# Side-chain substitutions in a nanobody designed against a bacterial periplasmic heavy metal sensor

A helical surface that mixes charged, polar and aliphatic side chains poses a chemical problem: a binder has to cover the nonpolar patches while leaving the neighbouring polar groups either solvated or paired. The site examined here, on a bacterial periplasmic heavy metal sensor, was of this kind, and the binder was a 115-residue nanobody (VHH). All structures and outcomes described here were predicted computationally, and none was measured.

Target sequence: MGEELKKDRAESKRHMDNLKAELAKDSPDRVRIHEAINKMEAINTLIHLRRIDSLLDLRQLLTPKQREKFKRLGEKREHAMKKEGKKPRR

Starting nanobody sequence: QVQLQESGGGLVQPGGSLRLSCAASGSVSSILYMGWYRQPPGKQREWVATIFFDGRIRYADSVKGRFAISRDNAKNTVYLQMNDLKPEDTAVYYCNAYTRSSSSWGQGTQVTVSS

Folding the sequences together gives this model.
């Protein structure tokens, strides 16, 4: 759930911090730099895939009618919010 | 844990080809990427290529167009096809793998490009 995403984001941040620390050295190790970049890229891909899988799992719980009904409810909420700022015409 | 076994190095003339192999064993289902580095004589180890678990591939500029990394998931093996080899490609080539819990490295295999 949300805890997995927090763990993944913390891991990606750890590799970013390692990259920054290595770049700050007088003689940075290019192997460590490329490893940090590869690790960050791999973790970021996992984050994206987990978010997509979660959306697909949610959609599997809904029938086609339910998906359309929730889409229409979201559109109604969005239109109601915009009418709060609209000046009257005619 | 992941163990890596490299093979395929050797002596080749300029313009020639070699194919390196890296077989992975152990906790192979947790591998997020595998790749190749190389260490030329008297120089620091440098990145060559990476293949990610989702199939994306990245190459160092110096080998792009001449080297091709690929993977055989059934054998848990990554290959580096090296074409149009040049003397500056002479190096010890190292395979690596990353599983989030650890990075693993192979023993290295020597590639020598000389006339």
């Amino acid at each position: 759930m949300g805890e997995e995403l927090k763990k993944d984001r913390a891991e990606s941040k750890r590799h970013m911090d390692n990259l920054k620390a290595e770049l700050a050295k007088d003689s940075p190790d290019r192997v460590r730099i490329h490893e940090a970049i590869n690790k960050m890229e791999a973790i970021n891909t996992l984050i994206h895939l987990r978010r997509i899988d979660s959306l697909l799992d949610l959609r599997q719980l809904l029938t086609p009618k339910q998906r359309e009904k929730f889409k229409r409810l979201g559109e109604k909420r969005e239109h109601a919010m915009k009418k709060e700022g609209k000046k009257p015409r005619r | 844990q992941v163990q890596l076994q490299e093979s395929g190095g050797g002596l080749v003339q300029p313009g020639g080809s070699l194919r390196l192999s890296c077989a992975a064993s152990g906790s192979v289902s947790s591998i997020l990427y595998m790749g190749w580095y190389r260490q030329p004589p008297g120089k620091q180890r440098e990145w060559v290529a990476t293949i990610f678990f989702d199939g994306r591939i990245r190459y160092a500029d110096s080998v792009k167009g001449r080297f091709a990394i690929s993977r055989d998931n059934a054998k848990n093996t990554v290959y580096l096809q090296m074409n149009d080899l040049k003397p500056e490609d002479t190096a010890v080539y190292y395979c690596n793998a990353y599983t989030r819990s650890s990075s693993s490295w192979g023993q290295g295999t020597q590639v020598t490009v000389s006339s």

Residues were numbered sequentially along each chain, without an antibody numbering scheme. Each variant carried one mutation and was compared with the parent sequence, meaning the best design at that point. A mutation was carried forward only where stated.

1. F53L replaced a CDR2 phenylalanine that lay against target T45, L46 and L49. The mutation was expected to leave the complex essentially unchanged. Leucine kept only the contact with target L49, which binder D54 now also reached, while binder S103 lost its hydrogen bond to target K39 and binder W105 left target V31. A smaller hydrophobic group apparently sufficed if it still reached the helix.

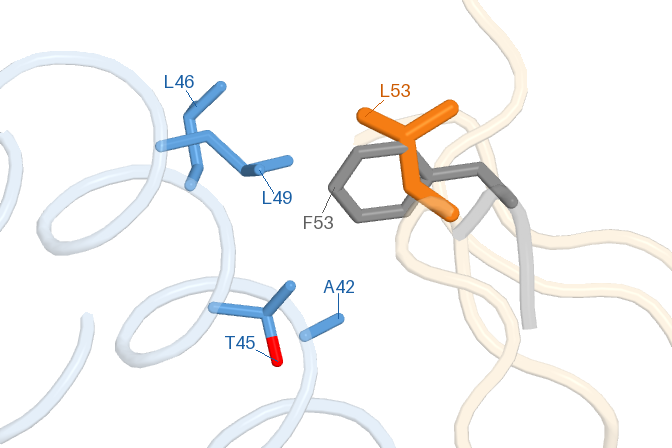
Binder F53L near target T45, L46 and L49, with the old side chain in gray, the new one in orange and target residues in blue. Throughout, dashed lines are the polar contacts of just the one model drawn; the text counts only contacts that most of the models share.

2. Y33V replaced a CDR1 tyrosine that rested on target N38, K39 and A42. Predicted binding deteriorated versus the parent sequence. The variant could not be placed reliably on the target, so its contacts were unknown. Valine was probably too short to cover the surface beneath the ring.

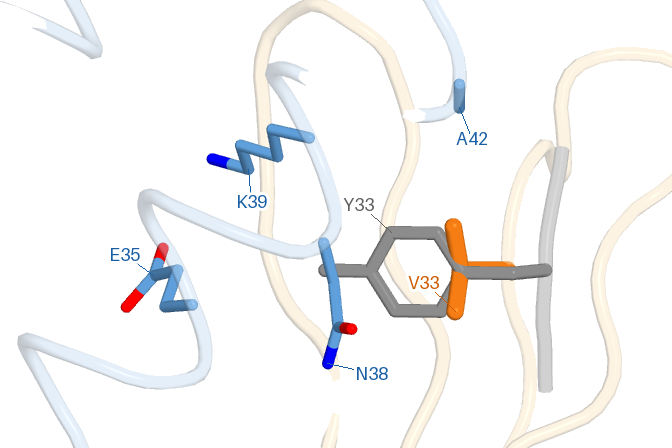
Binder Y33V with target E35, N38, K39 and A42.

3. R56T replaced a CDR2 arginine that formed a salt bridge with target E41 and a hydrogen bond to target T45. Computed binding was about the same as for the parent sequence. Threonine only grazed target E41, suggesting that the arginine's polar interactions gave little net benefit, as is common where water competes for them.

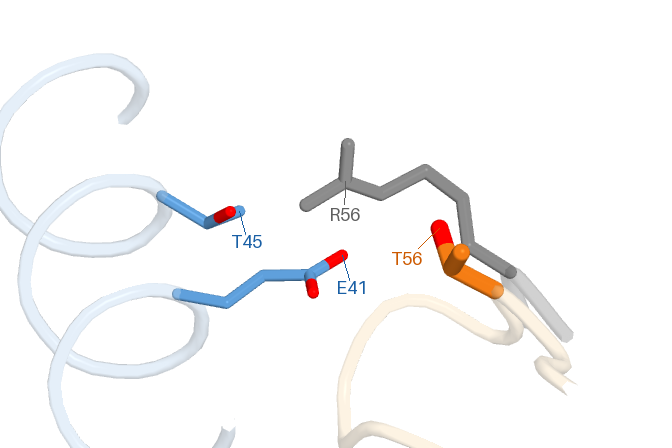
Binder R56T beside target E41 and T45.

4. R56G removed the same side chain altogether, and with it the links to target E41 and T45. This mutation was expected to leave the strength of the complex much as it was. Glycine made no persistent contact with the target, which supported the inference that binder position 56 contributed little.

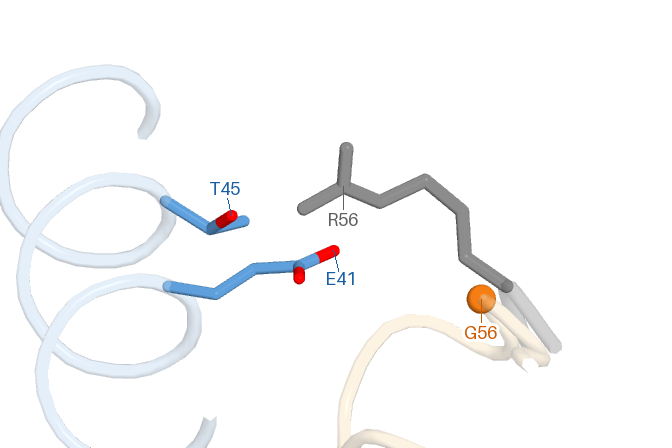
Binder R56G beside target E41 and T45.

5. F52N put a small amide in place of a CDR2 ring that covered target N38, E41 and A42. Modelled binding declined versus the parent sequence. No dependable arrangement of the complex emerged. Asparagine presumably lacked the broad nonpolar face needed to cover the alanine and the methylene groups around it.

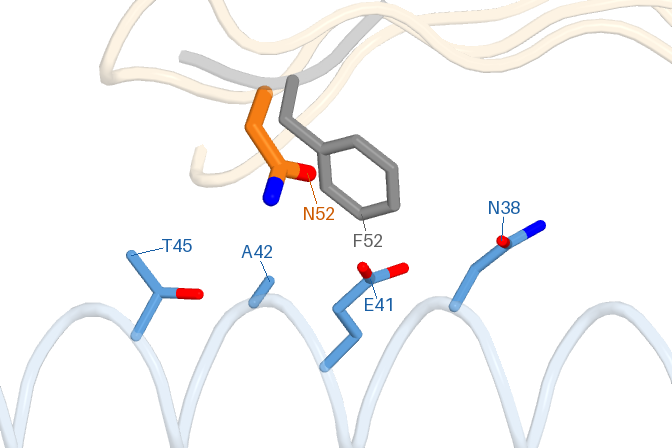
Binder F52N with target N38, E41, A42 and T45.

6. D54K reversed the charge of a CDR2 residue that touched target T45. Binding was predicted to improve relative to the parent sequence, and the mutation was carried forward. Lysine lay against target L49, and binder R56 lost its hydrogen bond to target T45. The long aliphatic stem may have suited the leucine better than a short carboxylate did. The lysine formed no salt bridge, so any role for charge remained unclear.

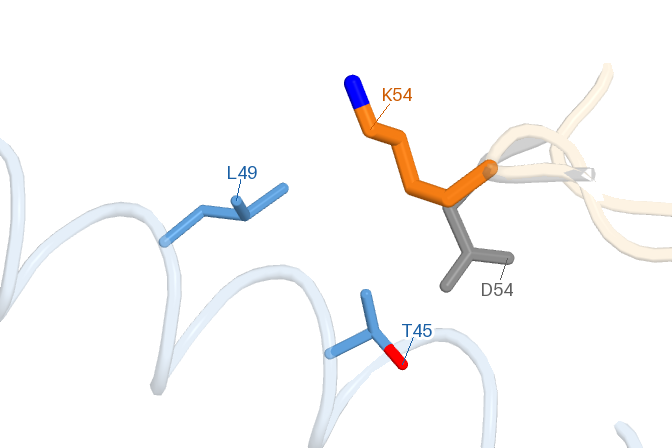
Binder D54K near target T45 and L49.

7. R58L replaced a CDR2 arginine that, in the new parent sequence, hydrogen-bonded to target N38. The mutation was expected to weaken the complex greatly. The modelling gave no trustworthy placement for this variant. Leucine offered neither the reach nor the hydrogen-bond donors of arginine, which may have accounted for the loss.

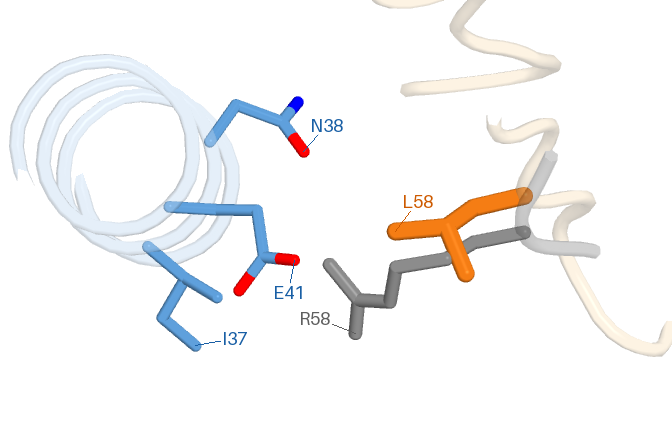
Binder R58L with target I37, N38 and E41.

8. L32G removed a CDR1 side chain that sat against target A42 and L46. Predicted binding deteriorated sharply versus the parent sequence. The binding geometry was too uncertain to assign contacts. Loss of hydrophobic cover and added loop flexibility were both plausible causes, and this variant could not separate them.

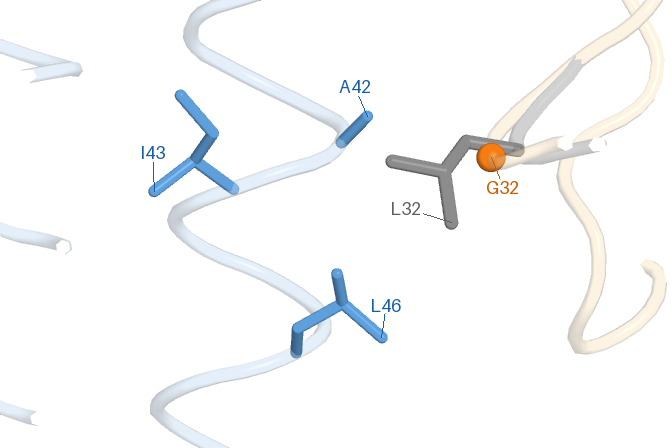
Binder L32G with target A42, I43 and L46.

9. F52M exchanged the ring over target N38, E41 and A42 for a flexible thioether. Computed binding was weaker than for the parent sequence. Methionine touched the same residues and binder Y33 gained contact with target A42, but binder F53 came away from target T45, L46 and L49. Taken with F52N, this suggested that the rigid ring both covered the helix and helped to position its neighbour.

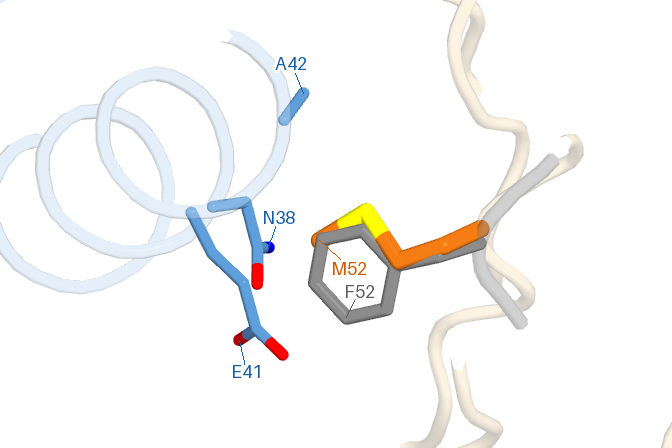
Binder F52M with target N38, E41 and A42.

10. F53I introduced a β-branched side chain where phenylalanine met target T45, L46 and L49. The mutation was expected to weaken the complex. Isoleucine held no lasting contact, and binder R100 left target L46, although binder R58 gained a salt bridge with target E41. Since leucine had been tolerated in the earlier parent sequence, shape and reach seemed to matter beyond hydrophobicity alone.

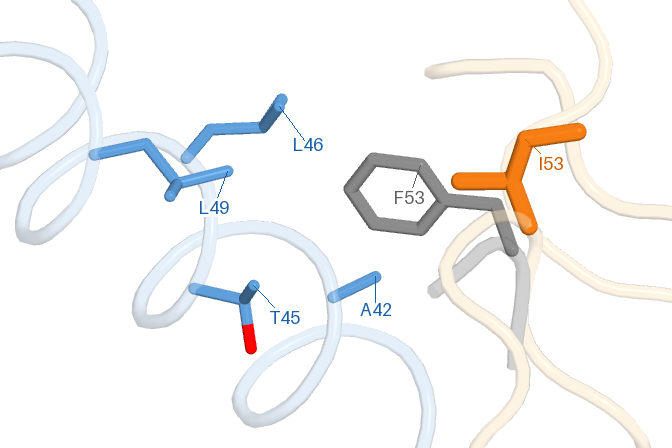
Binder F53I with target A42, T45, L46 and L49.

11. F53D substituted a carboxylate for the same ring on target T45, L46 and L49. Modelled binding fell far below that of the parent sequence. Aspartate did not engage the target steadily, and binder R58 and R100 changed contacts as they had with isoleucine. The larger penalty probably reflected the cost of placing a charge beside a leucine patch.

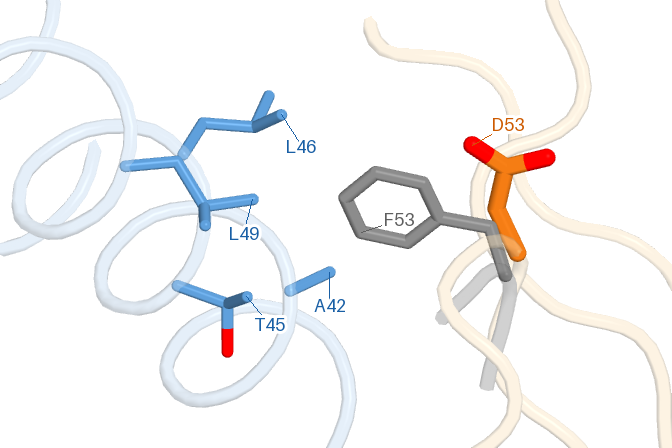
Binder F53D with target A42, T45, L46 and L49.

12. Y98W enlarged a CDR3 residue that hydrogen-bonded to target E11 and H15 and leaned on target K39. Predicted binding improved relative to the parent sequence, and the mutation was carried forward alongside D54K. Tryptophan gave up those hydrogen bonds but nestled against target H15, K39, A42 and I43. Binder R58 gained a salt bridge with target E41 and binder S103 a hydrogen bond to target E35, while binder L32 and R100 lost touch with target L46. Broader burial of the indole, perhaps helped by the new polar pairs, likely outweighed the losses.

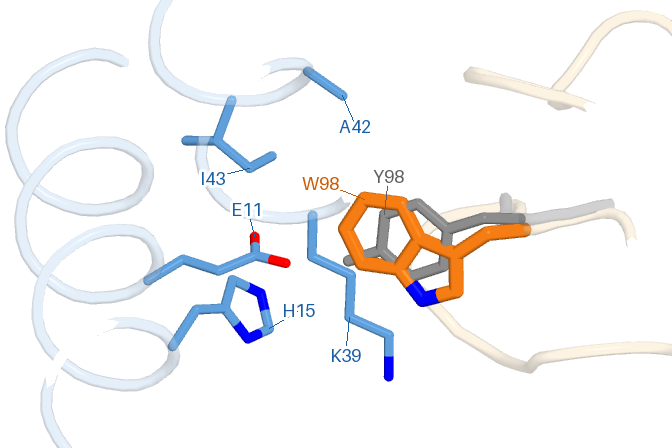
Binder Y98W with target E11, H15, K39, A42 and I43.

13. Y33W enlarged the CDR1 ring, which at this stage contacted target N38 and K39. The mutation was expected to weaken the complex substantially. Tryptophan retained only target N38. Binder Y37 parted from target H34 and binder S103 from target E35, although binder L32 regained target L46. The indole may have been too bulky for this position, shifting other parts of the interface.

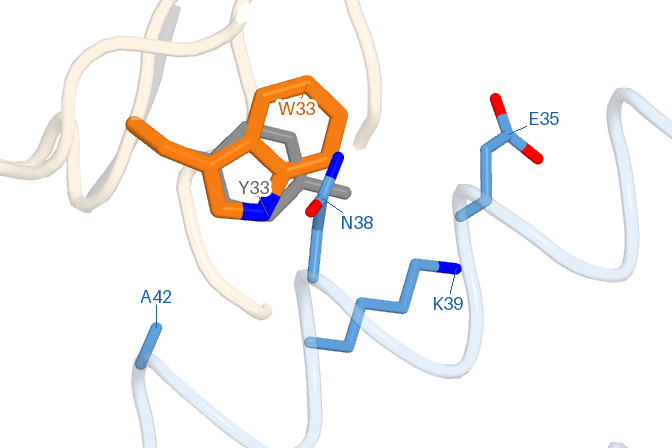
Binder Y33W with target E35, N38, K39 and A42.

14. R100P replaced a CDR3 arginine that formed salt bridges with target D8 and E11, touched target I43 and lay near the like charge of target R50. Computed binding deteriorated markedly versus the parent sequence. Proline made only glancing contact with target E11. Binder T50 fitted less closely against target N38, and binder S103 lost its bond to target E35. The missing salt bridges were the likely cause, possibly compounded by proline's backbone restriction.

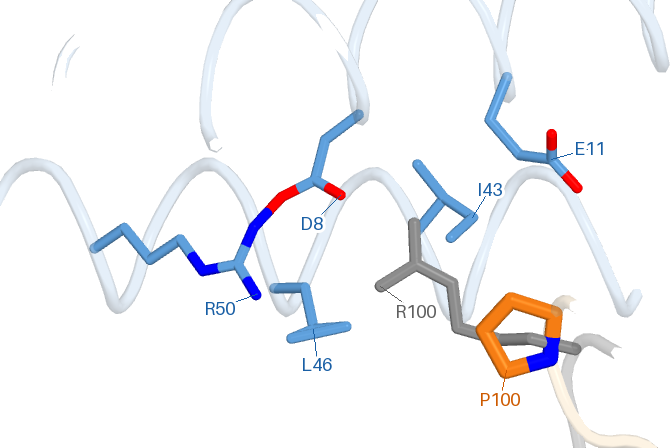
Binder R100P with target D8, E11, I43 and R50.

15. T50L replaced a CDR2 threonine that both abutted target N38 and hydrogen-bonded to it. Binding was predicted to be much weaker than for the parent sequence. Leucine still touched the asparagine but could not bond to it. Binder Y37, S103 and W105 lost contacts with target H34, E35 and V31, respectively, while binder L32 and R100 regained target L46. Both the missing hydroxyl and the added bulk may have contributed.

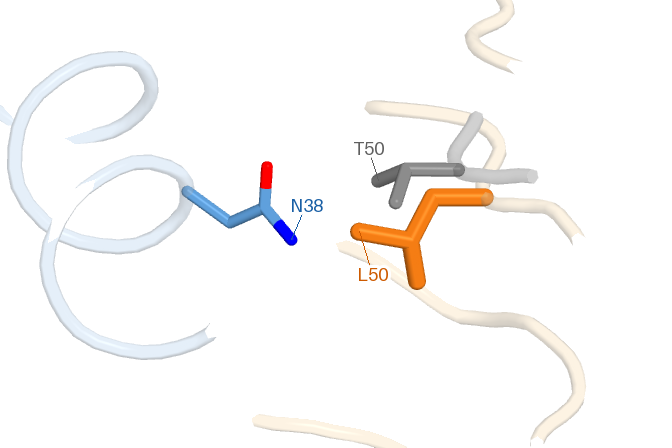
Binder T50L beside target N38.

16. Y33K put a flexible cation in place of the ring resting on target N38 and K39. The mutation was expected to weaken the complex severely. No reliable bound structure was obtained, though repulsion from target K39 was a possible factor. Together, the valine, tryptophan and lysine variants pointed to a need for a ring of about tyrosine's size.

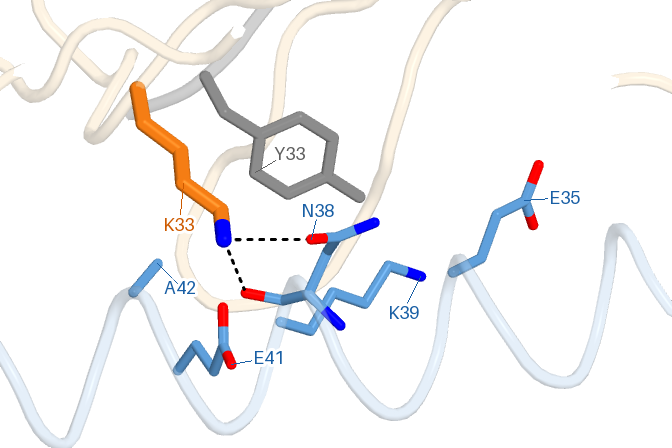
Binder Y33K with target E35, N38, K39, E41 and A42.

17. R100S substituted a small hydroxyl side chain for the arginine that paired with target D8 and E11 and touched target I43. Modelled binding dropped steeply versus the parent sequence. Serine merely brushed target E11, and binder L32 regained target L46. Because serine lacked proline's backbone restriction yet also fared badly, loss of the long cationic side chain best explained both results.

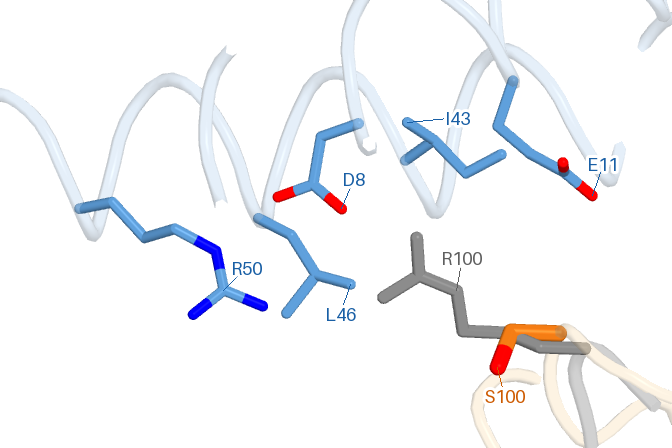
Binder R100S with target D8, E11, I43 and R50.

18. F53I was made again, now with Y98W present, replacing the ring that still lay across target T45, L46 and L49. Predicted binding weakened relative to the parent sequence. Isoleucine again found no stable contact, and the return of binder L32 to target L46 did not compensate. The poor fit of isoleucine thus appeared to hold with either aromatic residue at binder position 98.

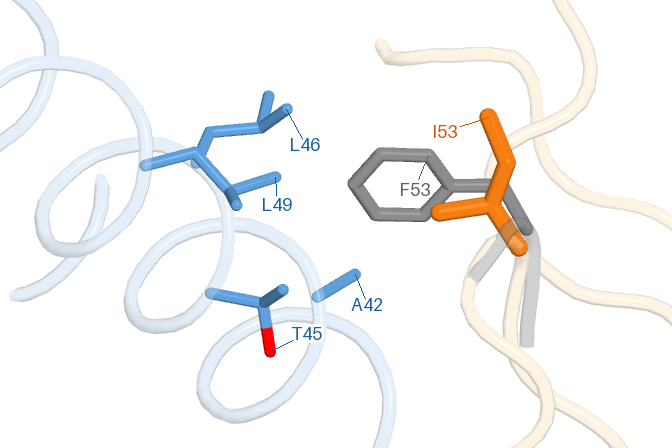
Binder F53I near target A42, T45, L46 and L49.

The best design overall carried D54K and Y98W. Its predicted binding was far better than that of the starting nanobody, and its interface was modelled with moderate confidence.

Final nanobody sequence: QVQLQESGGGLVQPGGSLRLSCAASGSVSSILYMGWYRQPPGKQREWVATIFFKGRIRYADSVKGRFAISRDNAKNTVYLQMNDLKPEDTAVYYCNAWTRSSSSWGQGTQVTVSS

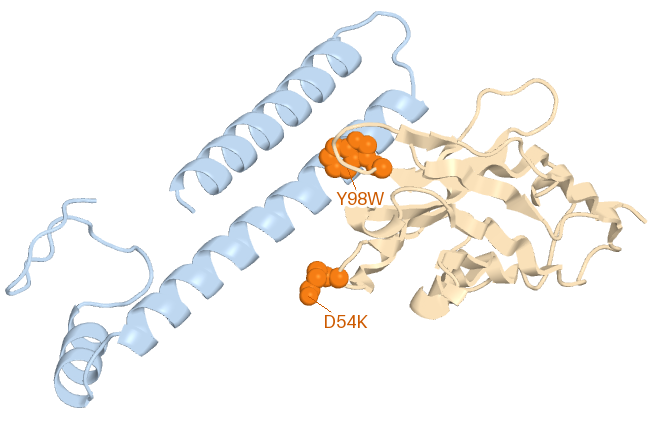
The whole final complex, with the target in pale blue, the binder in pale orange and the side chains that differ from the start as orange spheres.

Overall, the predictions favored aromatic side chains, each sized to its position, along the target helix from N38 to L49. On the binder these were tyrosine at 33, phenylalanine at 52, phenylalanine at 53 (or leucine, tested only in the starting design) and tryptophan at 98, which also reached target H15. They also favored keeping binder L32 over target A42 and placing lysine at binder position 54, beside target L49. Framework residues Y37, R45, W47 and W105 covered target V31 and H34 but were not varied.

Among polar groups, the predictions favored binder R100 opposite target D8 and E11, the small hydroxyl-bearing binder T50 at target N38, and binder R58 within reach of target N38 or E41. Binder R56 appeared dispensable in the starting design despite its salt bridge. The binder changes they disfavored were glycine at 32, leucine at 50 or 58, a smaller, bulkier or cationic residue at 33, loss of the ring at 52, isoleucine or an acid at 53, and removal of the arginine at 100.